# Editing a minibinder against an eIF4G3-like protein

The starting design is a 70-residue minibinder that rests its second and third helices against the target, eukaryotic translation initiation factor 4 gamma 3-like from Characiphysae, possibly a single domain of it.

Target: MEKHSKSIIEEFLHINDYKEVSHCVEELDQGEMLYVIVRVGVETTLERNQITRDHVGHLFHQLLQAGILSTSQFFKGFSETLEIADDMAIDIPYVWQYIAELVNPVLQEGGISLRELLIEFSKPLLPVARAGILFAEILQLLCKQMSQKEVEALWRDSKLSWADFLPETVDGNNFITEQP

Starting binder: SREERRERLRAEVERLLEELRRRASGGGSRRRRRRYESYYEFLRPLFIILNGDEEFLREAAAILRAILAQ

In silico complex, binder last:
């Protein structure tokens, strides 16, 4: 699966034909293994330019919209990168910004809600206390493409509490949300 | 007025964030300084993005006060 996924992604980066790549992915008929295409797409583009990451993000959106890729496979593929992203930051200082660029098309085109994405992306990041840095990159990119007022509305409508994503102290140093 | 209340909340959150930043670079253990730095790095960008929303400001102020009271 991994070799085929790499070949498909590299061909896509050459041709930029969403329809042809969608057809290739469908022909693989590898259902549960399609998350590998997501992981390989992310891994292949972290060290490429912003335009390349934007194209791959749009590819993910097209696969989701066509029903070829499920949201659970999309999250599984990203989670495998997120689990090691803090280690990757040593060699790729802007890795969090690059991940935000990769998911931005899916958020912009309405394939996945902000609430669903932030909850699912936080799961691999809470153990390493890195959810906040990624969330900030995602929201900042949204602000550049819409307005601060619109992003505030998205956050408010998401019903998220940013306290749930804060780095925690364990036991006696843990804070509890409360009014003074 | 609503705008005056939001402005007071913004000012309070900004003051509390500045105190968090000071503790992140001040005395104390390396572990404590890193924890305060992590909170600051998370909260400061979100405040810049979301400072027009009163519910966010109220929550931010409450959480920051709790962090700094420790």
């Amino acid at each position: 699966m991994e070799k085929h996924s790499k070949s498909i992604i590299e061909e896509f980066l050459h041709i930029n034909d969403y329809k042809e790549v969608s057809h290739c992915v469908e022909e693989l008929d590898q259902g549960e293994m399609l998350y590998v295409i997501v992981r390989v797409g992310v891994e292949t583009t972290l060290e490429r330019n912003q335009i390349t990451r934007d194209h791959v993000g749009h590819l993910f959106h097209q696969l989701l919209q066509a029903g070829i890729l499920s949201t659970s496979q999309f999250f599984k593929g990203f989670s495998e990168t997120l689990e090691i992203a803090d280690d990757m930051a040593i060699d790729i200082p802007y890795v969090w910004q690059y991940i935000a660029e990769l998911v931005n098309p899916v958020l912009q085109e309405g394939g996945i809600s902000l609430r669903e994405l932030l909850i699912e992306f936080s799961k691999p990041l809470l153990p390493v206390a890195r959810a906040g840095i990624l969330f900030a990159e995602i929201l900042q990119l949204l602000c550049k493409q819409m307005s601060q007022k619109e992003v505030e509305a998205l956050w408010r409508d998401s019903k998220l509490s940013w306290a749930d994503f804060l780095p925690e102290t364990v036991d006696g140093n843990n804070f509890i949300t409360e009014q003074p | 007025s609503r705008e005056e209340r939001r402005e007071r909340l913004r000012a309070e959150v900004e003051r509390l964030l500045e105190e968090l930043r000071r503790r992140a670079s001040g005395g104390g253990s390396r572990r404590r300084r890193r924890r305060y730095e992590s909170y600051y790095e998370f909260l400061r960008p979100l405040f810049i993005i979301l400072n027009g929303d009163e519910e966010f400001l109220r929550e931010a102020a409450a959480i920051l006060r709790a962090i700094l009271a420790q």

Below, residues are the binder's unless marked as the target's. Phe42, Leu43, Phe56, Glu59, Ala60 and Ile63 gather around target Trp162. Leu50 lies against target Glu152 and Trp155, and Asp53 forms a salt bridge with target Arg156. All structures and outcomes here come from computation, not experiment.

Each mutant is built from and compared with the reference, the best design so far.

1. With phenylalanine in place of Leu50, predicted binding is about level with the reference. The ring keeps leucine's partners and adds target Leu139 and Trp162, but the pose shifts and Gly52 loses a backbone hydrogen bond, perhaps cancelling any benefit. Leucine stays.

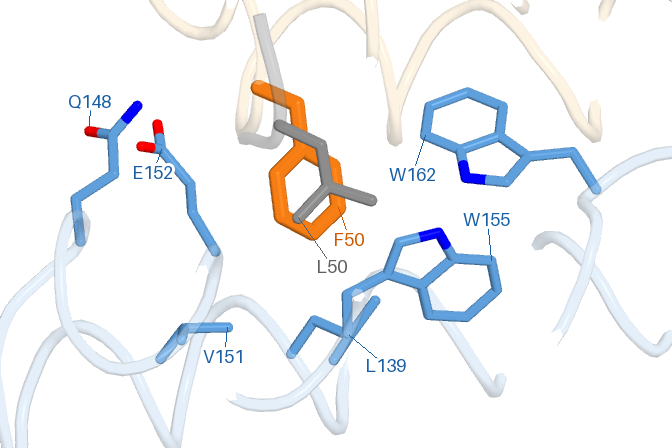
Phenylalanine in place of Leu50 near target Glu152 and Trp155, with the old side chain gray, the new one orange and target residues blue. Only one of the repeated predictions is pictured each time, with dashes for its possible hydrogen bonds; the text goes by what most predictions agree on, which may be fewer bonds.

2. I read serine in place of Leu50 as a large predicted loss for binding. No reliable pose emerges. A small polar side chain probably cannot cover target Trp155 as leucine does.

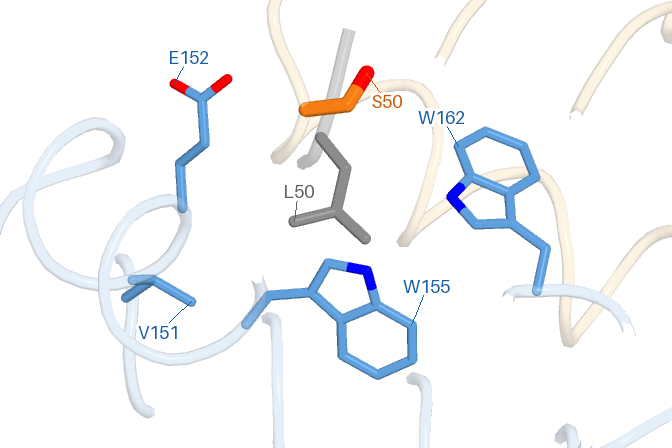
Serine in place of Leu50, with target Glu152 and Trp155.

3. Carrying arginine in place of Glu59, the binder is expected to attach less firmly. Glutamate hydrogen-bonds to target Ser161 and Trp162. Arginine reverses the charge and may forfeit those bonds, though the mutant's placement is uncertain.

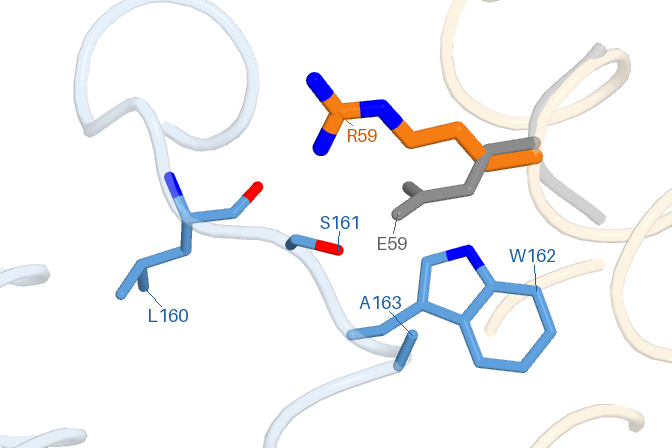
Arginine in place of Glu59, laid onto the earlier pose beside target Ser161 and Trp162.

4. Next is serine in place of Ala62. Predicted affinity: essentially maintained. Neither side chain makes lasting contact with the target, and the edit is not kept.

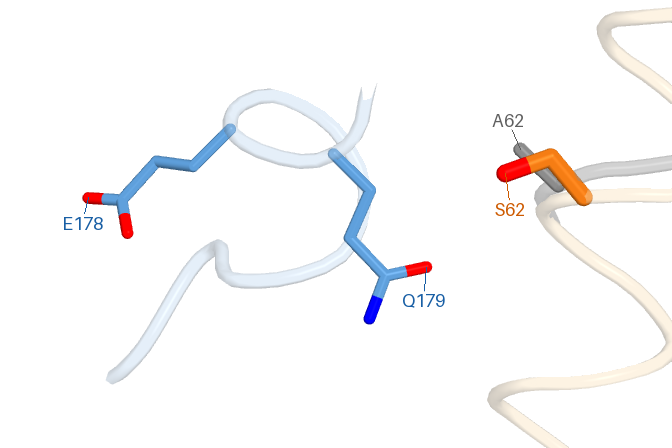
Serine in place of Ala62, with target Glu178 and Gln179.

5. Computed for aspartate in place of Glu59, arginine in place of Ala60 and leucine in place of Ala66: weaker binding. Aspartate may fall short of glutamate's partners, or arginine may crowd target Trp162. With combined edits and no dependable pose, the cause stays open.

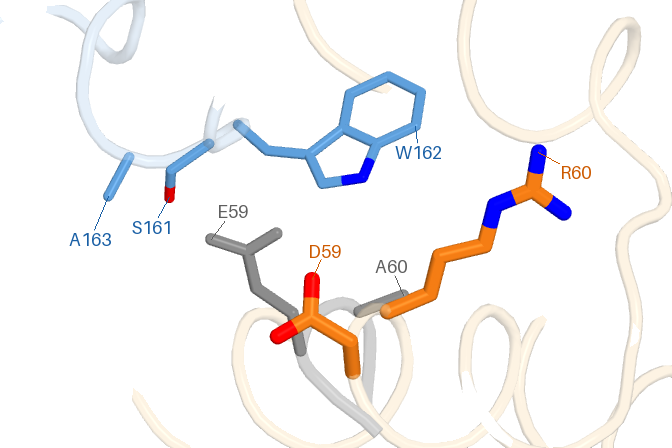
Aspartate in place of Glu59 and arginine in place of Ala60, with target Ser161 and Trp162.

6. Set against the reference, the mutant with tryptophan in place of Glu59 has inferior predicted binding. Its pose is unresolved, but aromatic bulk seems a poor substitute for glutamate's hydrogen bonds.

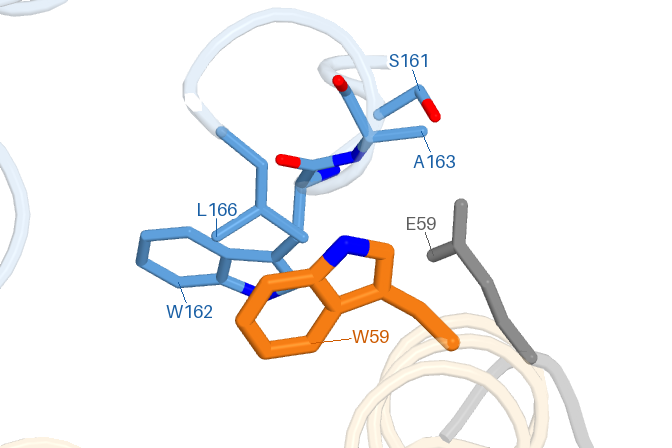
Tryptophan in place of Glu59, with target Ser161 and Trp162.

7. As I see it, leucine in place of Ile49, tyrosine in place of Leu50 and histidine in place of Glu59 add up to a large predicted loss. The original residues touch target Leu139, Trp155 and Trp162, respectively. The mutant cannot be placed reliably, and no single edit can be blamed.

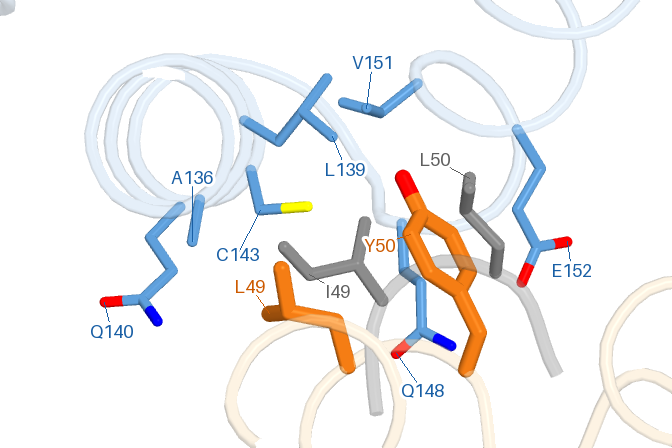
Leucine in place of Ile49 and tyrosine in place of Leu50, with target Leu139 and Glu152.

8. With histidine in place of Leu50, the binder is predicted to hold far less firmly. No convincing pose appears. Since phenylalanine is tolerated beside target Trp155, histidine's polarity is a likelier problem than its ring.

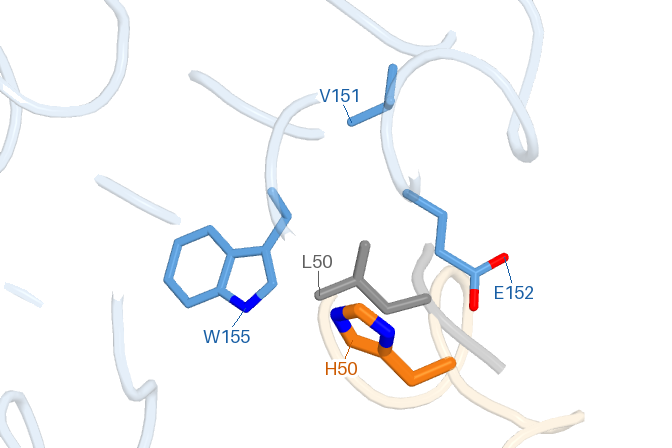
Histidine in place of Leu50, with target Val151, Glu152 and Trp155.

9. This mutant has threonine in place of Arg32, proline in place of Leu50 and arginine in place of Gln70. Predicted affinity: much worsened, with the pose in doubt. Of the original residues, only Leu50 makes substantial contact, and proline disrupts helices, so that edit is the suspect, although it is not isolated.

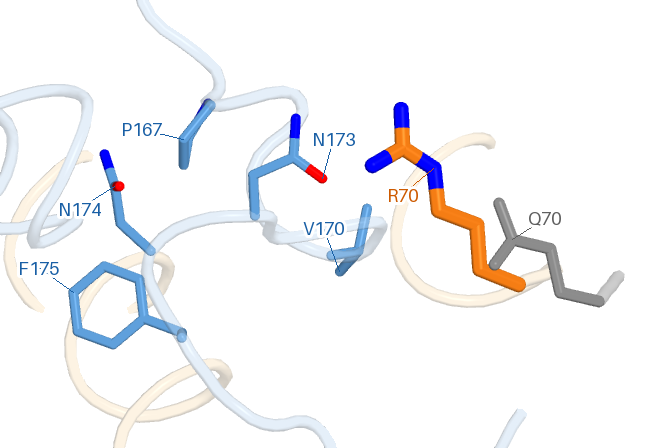
Arginine in place of Gln70, with target Asn174 and Phe175.

10. Computed for serine in place of Tyr39, leucine in place of Phe42 and glutamine in place of Ala66: tighter binding. Ser39 only grazes target Leu166, Leu42 keeps part of phenylalanine's footprint, and position 66 lets go of target Phe175. Meanwhile, Leu46 and Phe56 gain contact with target Trp155. Smaller side chains at 39 and 42 may let the helix settle, but credit belongs to the set, which becomes the reference.

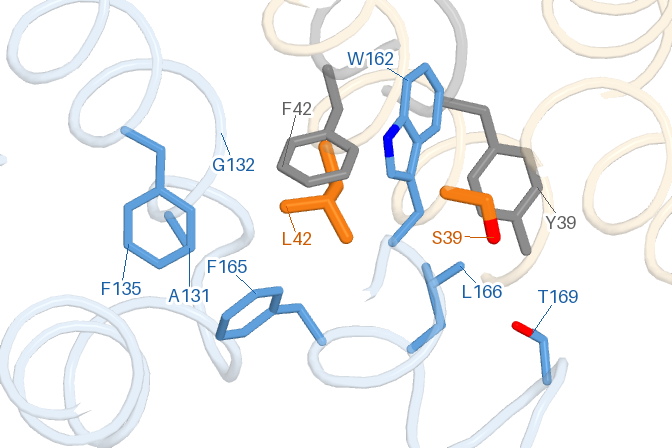
Leucine in place of Phe42 and serine in place of Tyr39, with target Phe165 and Leu166.

11. Against this new reference, phenylalanine in place of Leu46 gives inferior predicted binding. The ring keeps target Trp155 but trades target Phe135 for Trp162, while Leu43 loses target Leu166. It may be too bulky or rigid for this aromatic patch.

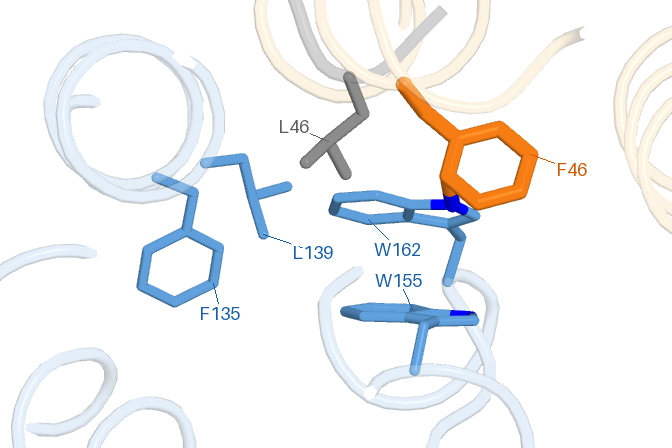
Phenylalanine in place of Leu46, with target Phe135, Trp155 and Trp162.

12. To my eye, tyrosine in place of Glu41 is a non-event for predicted binding. Tyrosine leans on target Gly132 and Ile133, which glutamate only brushes, and the shifted pose pairs Arg34 with target Asp86. Contacts lost by Leu43, Pro45 and Ile49 may offset this. Glutamate stays.

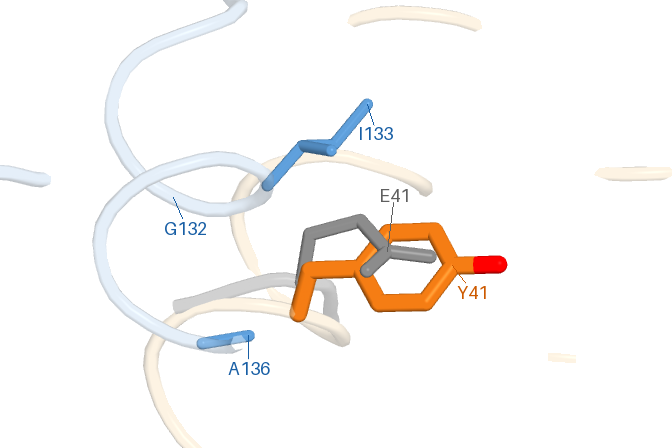
Tyrosine in place of Glu41 near target Gly132 and Ile133, with the old binder laid onto the new pose.

13. Carrying histidine in place of Gln70, the binder is expected to attach about as firmly. A glancing contact with target Thr169 gives way to packing against target Phe175, which may count for little at the chain's end. The reference stands.

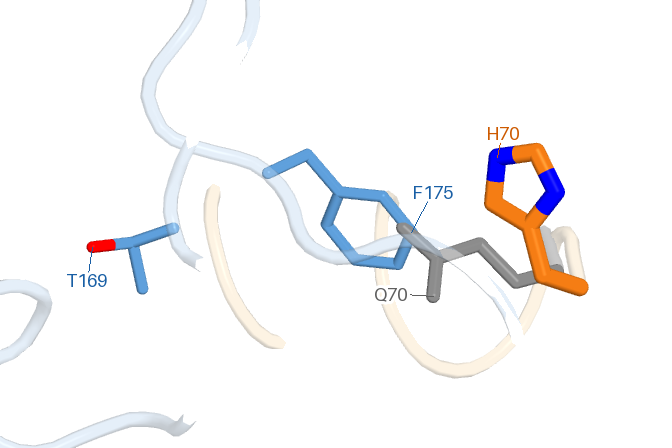
Histidine in place of Gln70, with target Thr169 and Phe175.

14. Next come alanine in place of Gly27, isoleucine in place of Leu43 and valine in place of Ile63. Predicted affinity: improved. Positions 43 and 63 each shed a partner but keep target Trp162, while loop position 27 stays off the interface. The pose shifts, giving Arg34 a salt bridge to target Asp86 and a hydrogen bond to the backbone of target Val128, though near the like charge of target Arg130. Mutant 12 gains these too without benefit, so they are an incomplete explanation. All three edits carry forward.

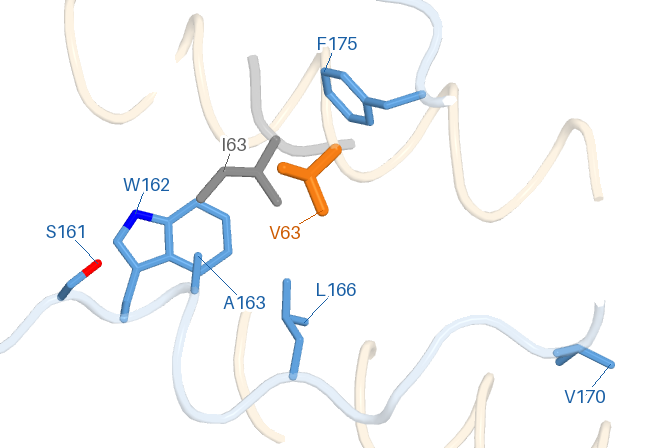
Valine in place of Ile63, with target Trp162 and Ala163.

15. Computed for histidine in place of Leu50 on the updated reference: far weaker binding. Again no trustworthy pose emerges, suggesting that the spot beside target Trp155 still needs a nonpolar partner.

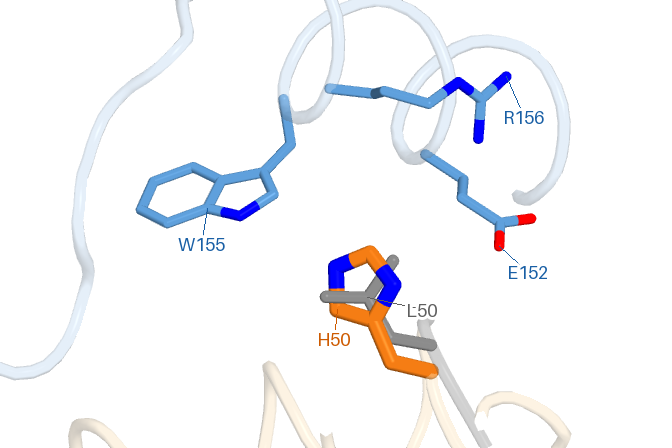
Histidine in place of Leu50, with target Glu152, Trp155 and Arg156.

16. Compared with the reference, alanine in place of Pro45 gives far superior predicted binding. Both residues touch target Ala136, but alanine restores the backbone NH that proline lacks, probably allowing a more regular helix. Arg34 and Ser38 gain hydrogen bonds to target Arg130 and Gly132, respectively, while Leu42 trades target Trp162 and Leu166 for Gly132. This becomes the reference.

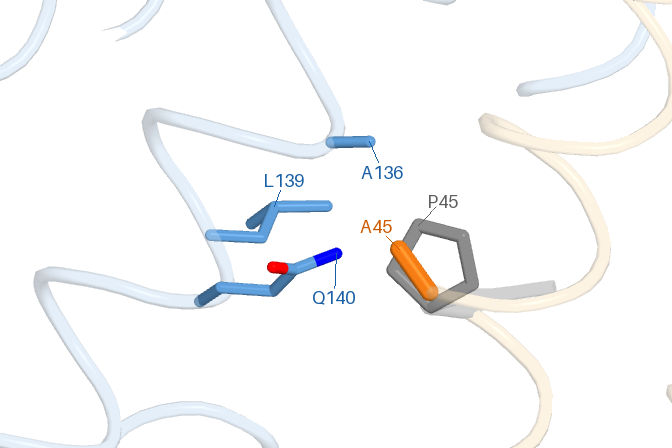
Alanine in place of Pro45, with target Ala136, Leu139 and Gln140.

17. I read leucine in place of Ala45, alanine in place of Leu50 and alanine in place of Phe56 as a large predicted loss. Leu45 adds target Leu139 and Gln140, but the alanines scarcely reach the target, and Val63 loses target Trp162. Stripping cover from the target's tryptophans plausibly outweighs the new packing.

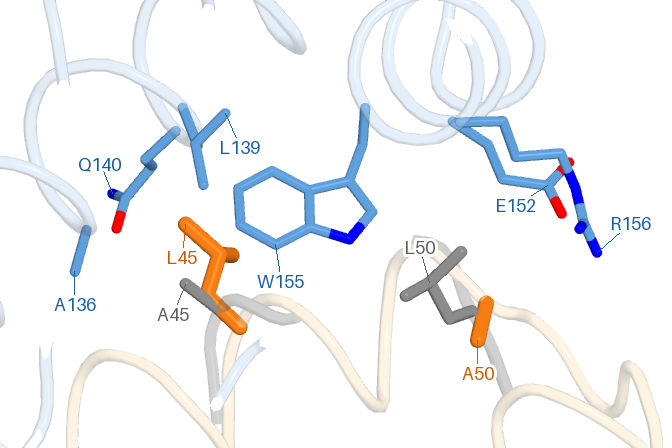
Leucine in place of Ala45 and alanine in place of Leu50, with target Ala136 and Trp155.

18. With asparagine in place of Ile49, the binder is predicted to attach far less firmly. Isoleucine rests on target Val151, whereas asparagine touches target Cys143 and makes a backbone hydrogen bond to target Gln148. Val63 also loses target Trp162. New contacts here and elsewhere apparently cannot repay the loss of a hydrophobic side chain.

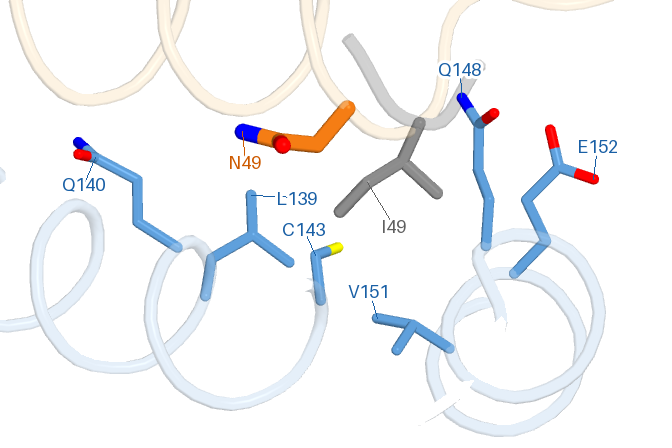
Asparagine in place of Ile49, with target Cys143, Gln148 and Val151.

The best design overall is mutant 16, with a confidently modelled interface and far better predicted binding than the start. It carries Ala27, Ser39, Leu42, Ile43, Ala45, Val63 and Gln66.

Final binder: SREERRERLRAEVERLLEELRRRASGAGSRRRRRRYESSYELIRALFIILNGDEEFLREAAAVLRQILAQ

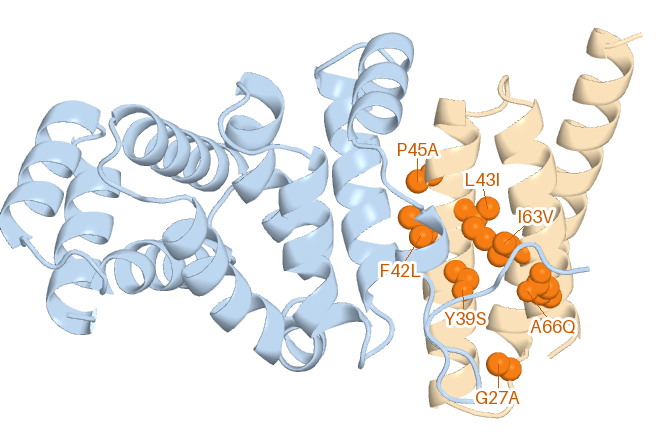
The final complex, with the target pale blue, the binder pale orange and side chains that differ from the start as orange spheres.

The predictions favor a hydrophobic face spanning target Val151, Trp155 and Trp162. That means isoleucine at 49, leucine over phenylalanine at 46, and leucine or phenylalanine at 50, with Ile43, Phe56, Ala60 and Val63 around target Trp162. Glutamate fares best of the residues tried at 59, and alanine at 45 gives the clearest gain from a single edit. Around this core, Arg34, Glu37 and Asp53 form modelled salt bridges with target Asp86, Arg130 and Arg156, though none is tested directly.

The same predictions argue against proline within the second helix, polar side chains at 49 or 50, and arginine or tryptophan at 59. They offer little reason to add aromatic contacts at 41 or 70.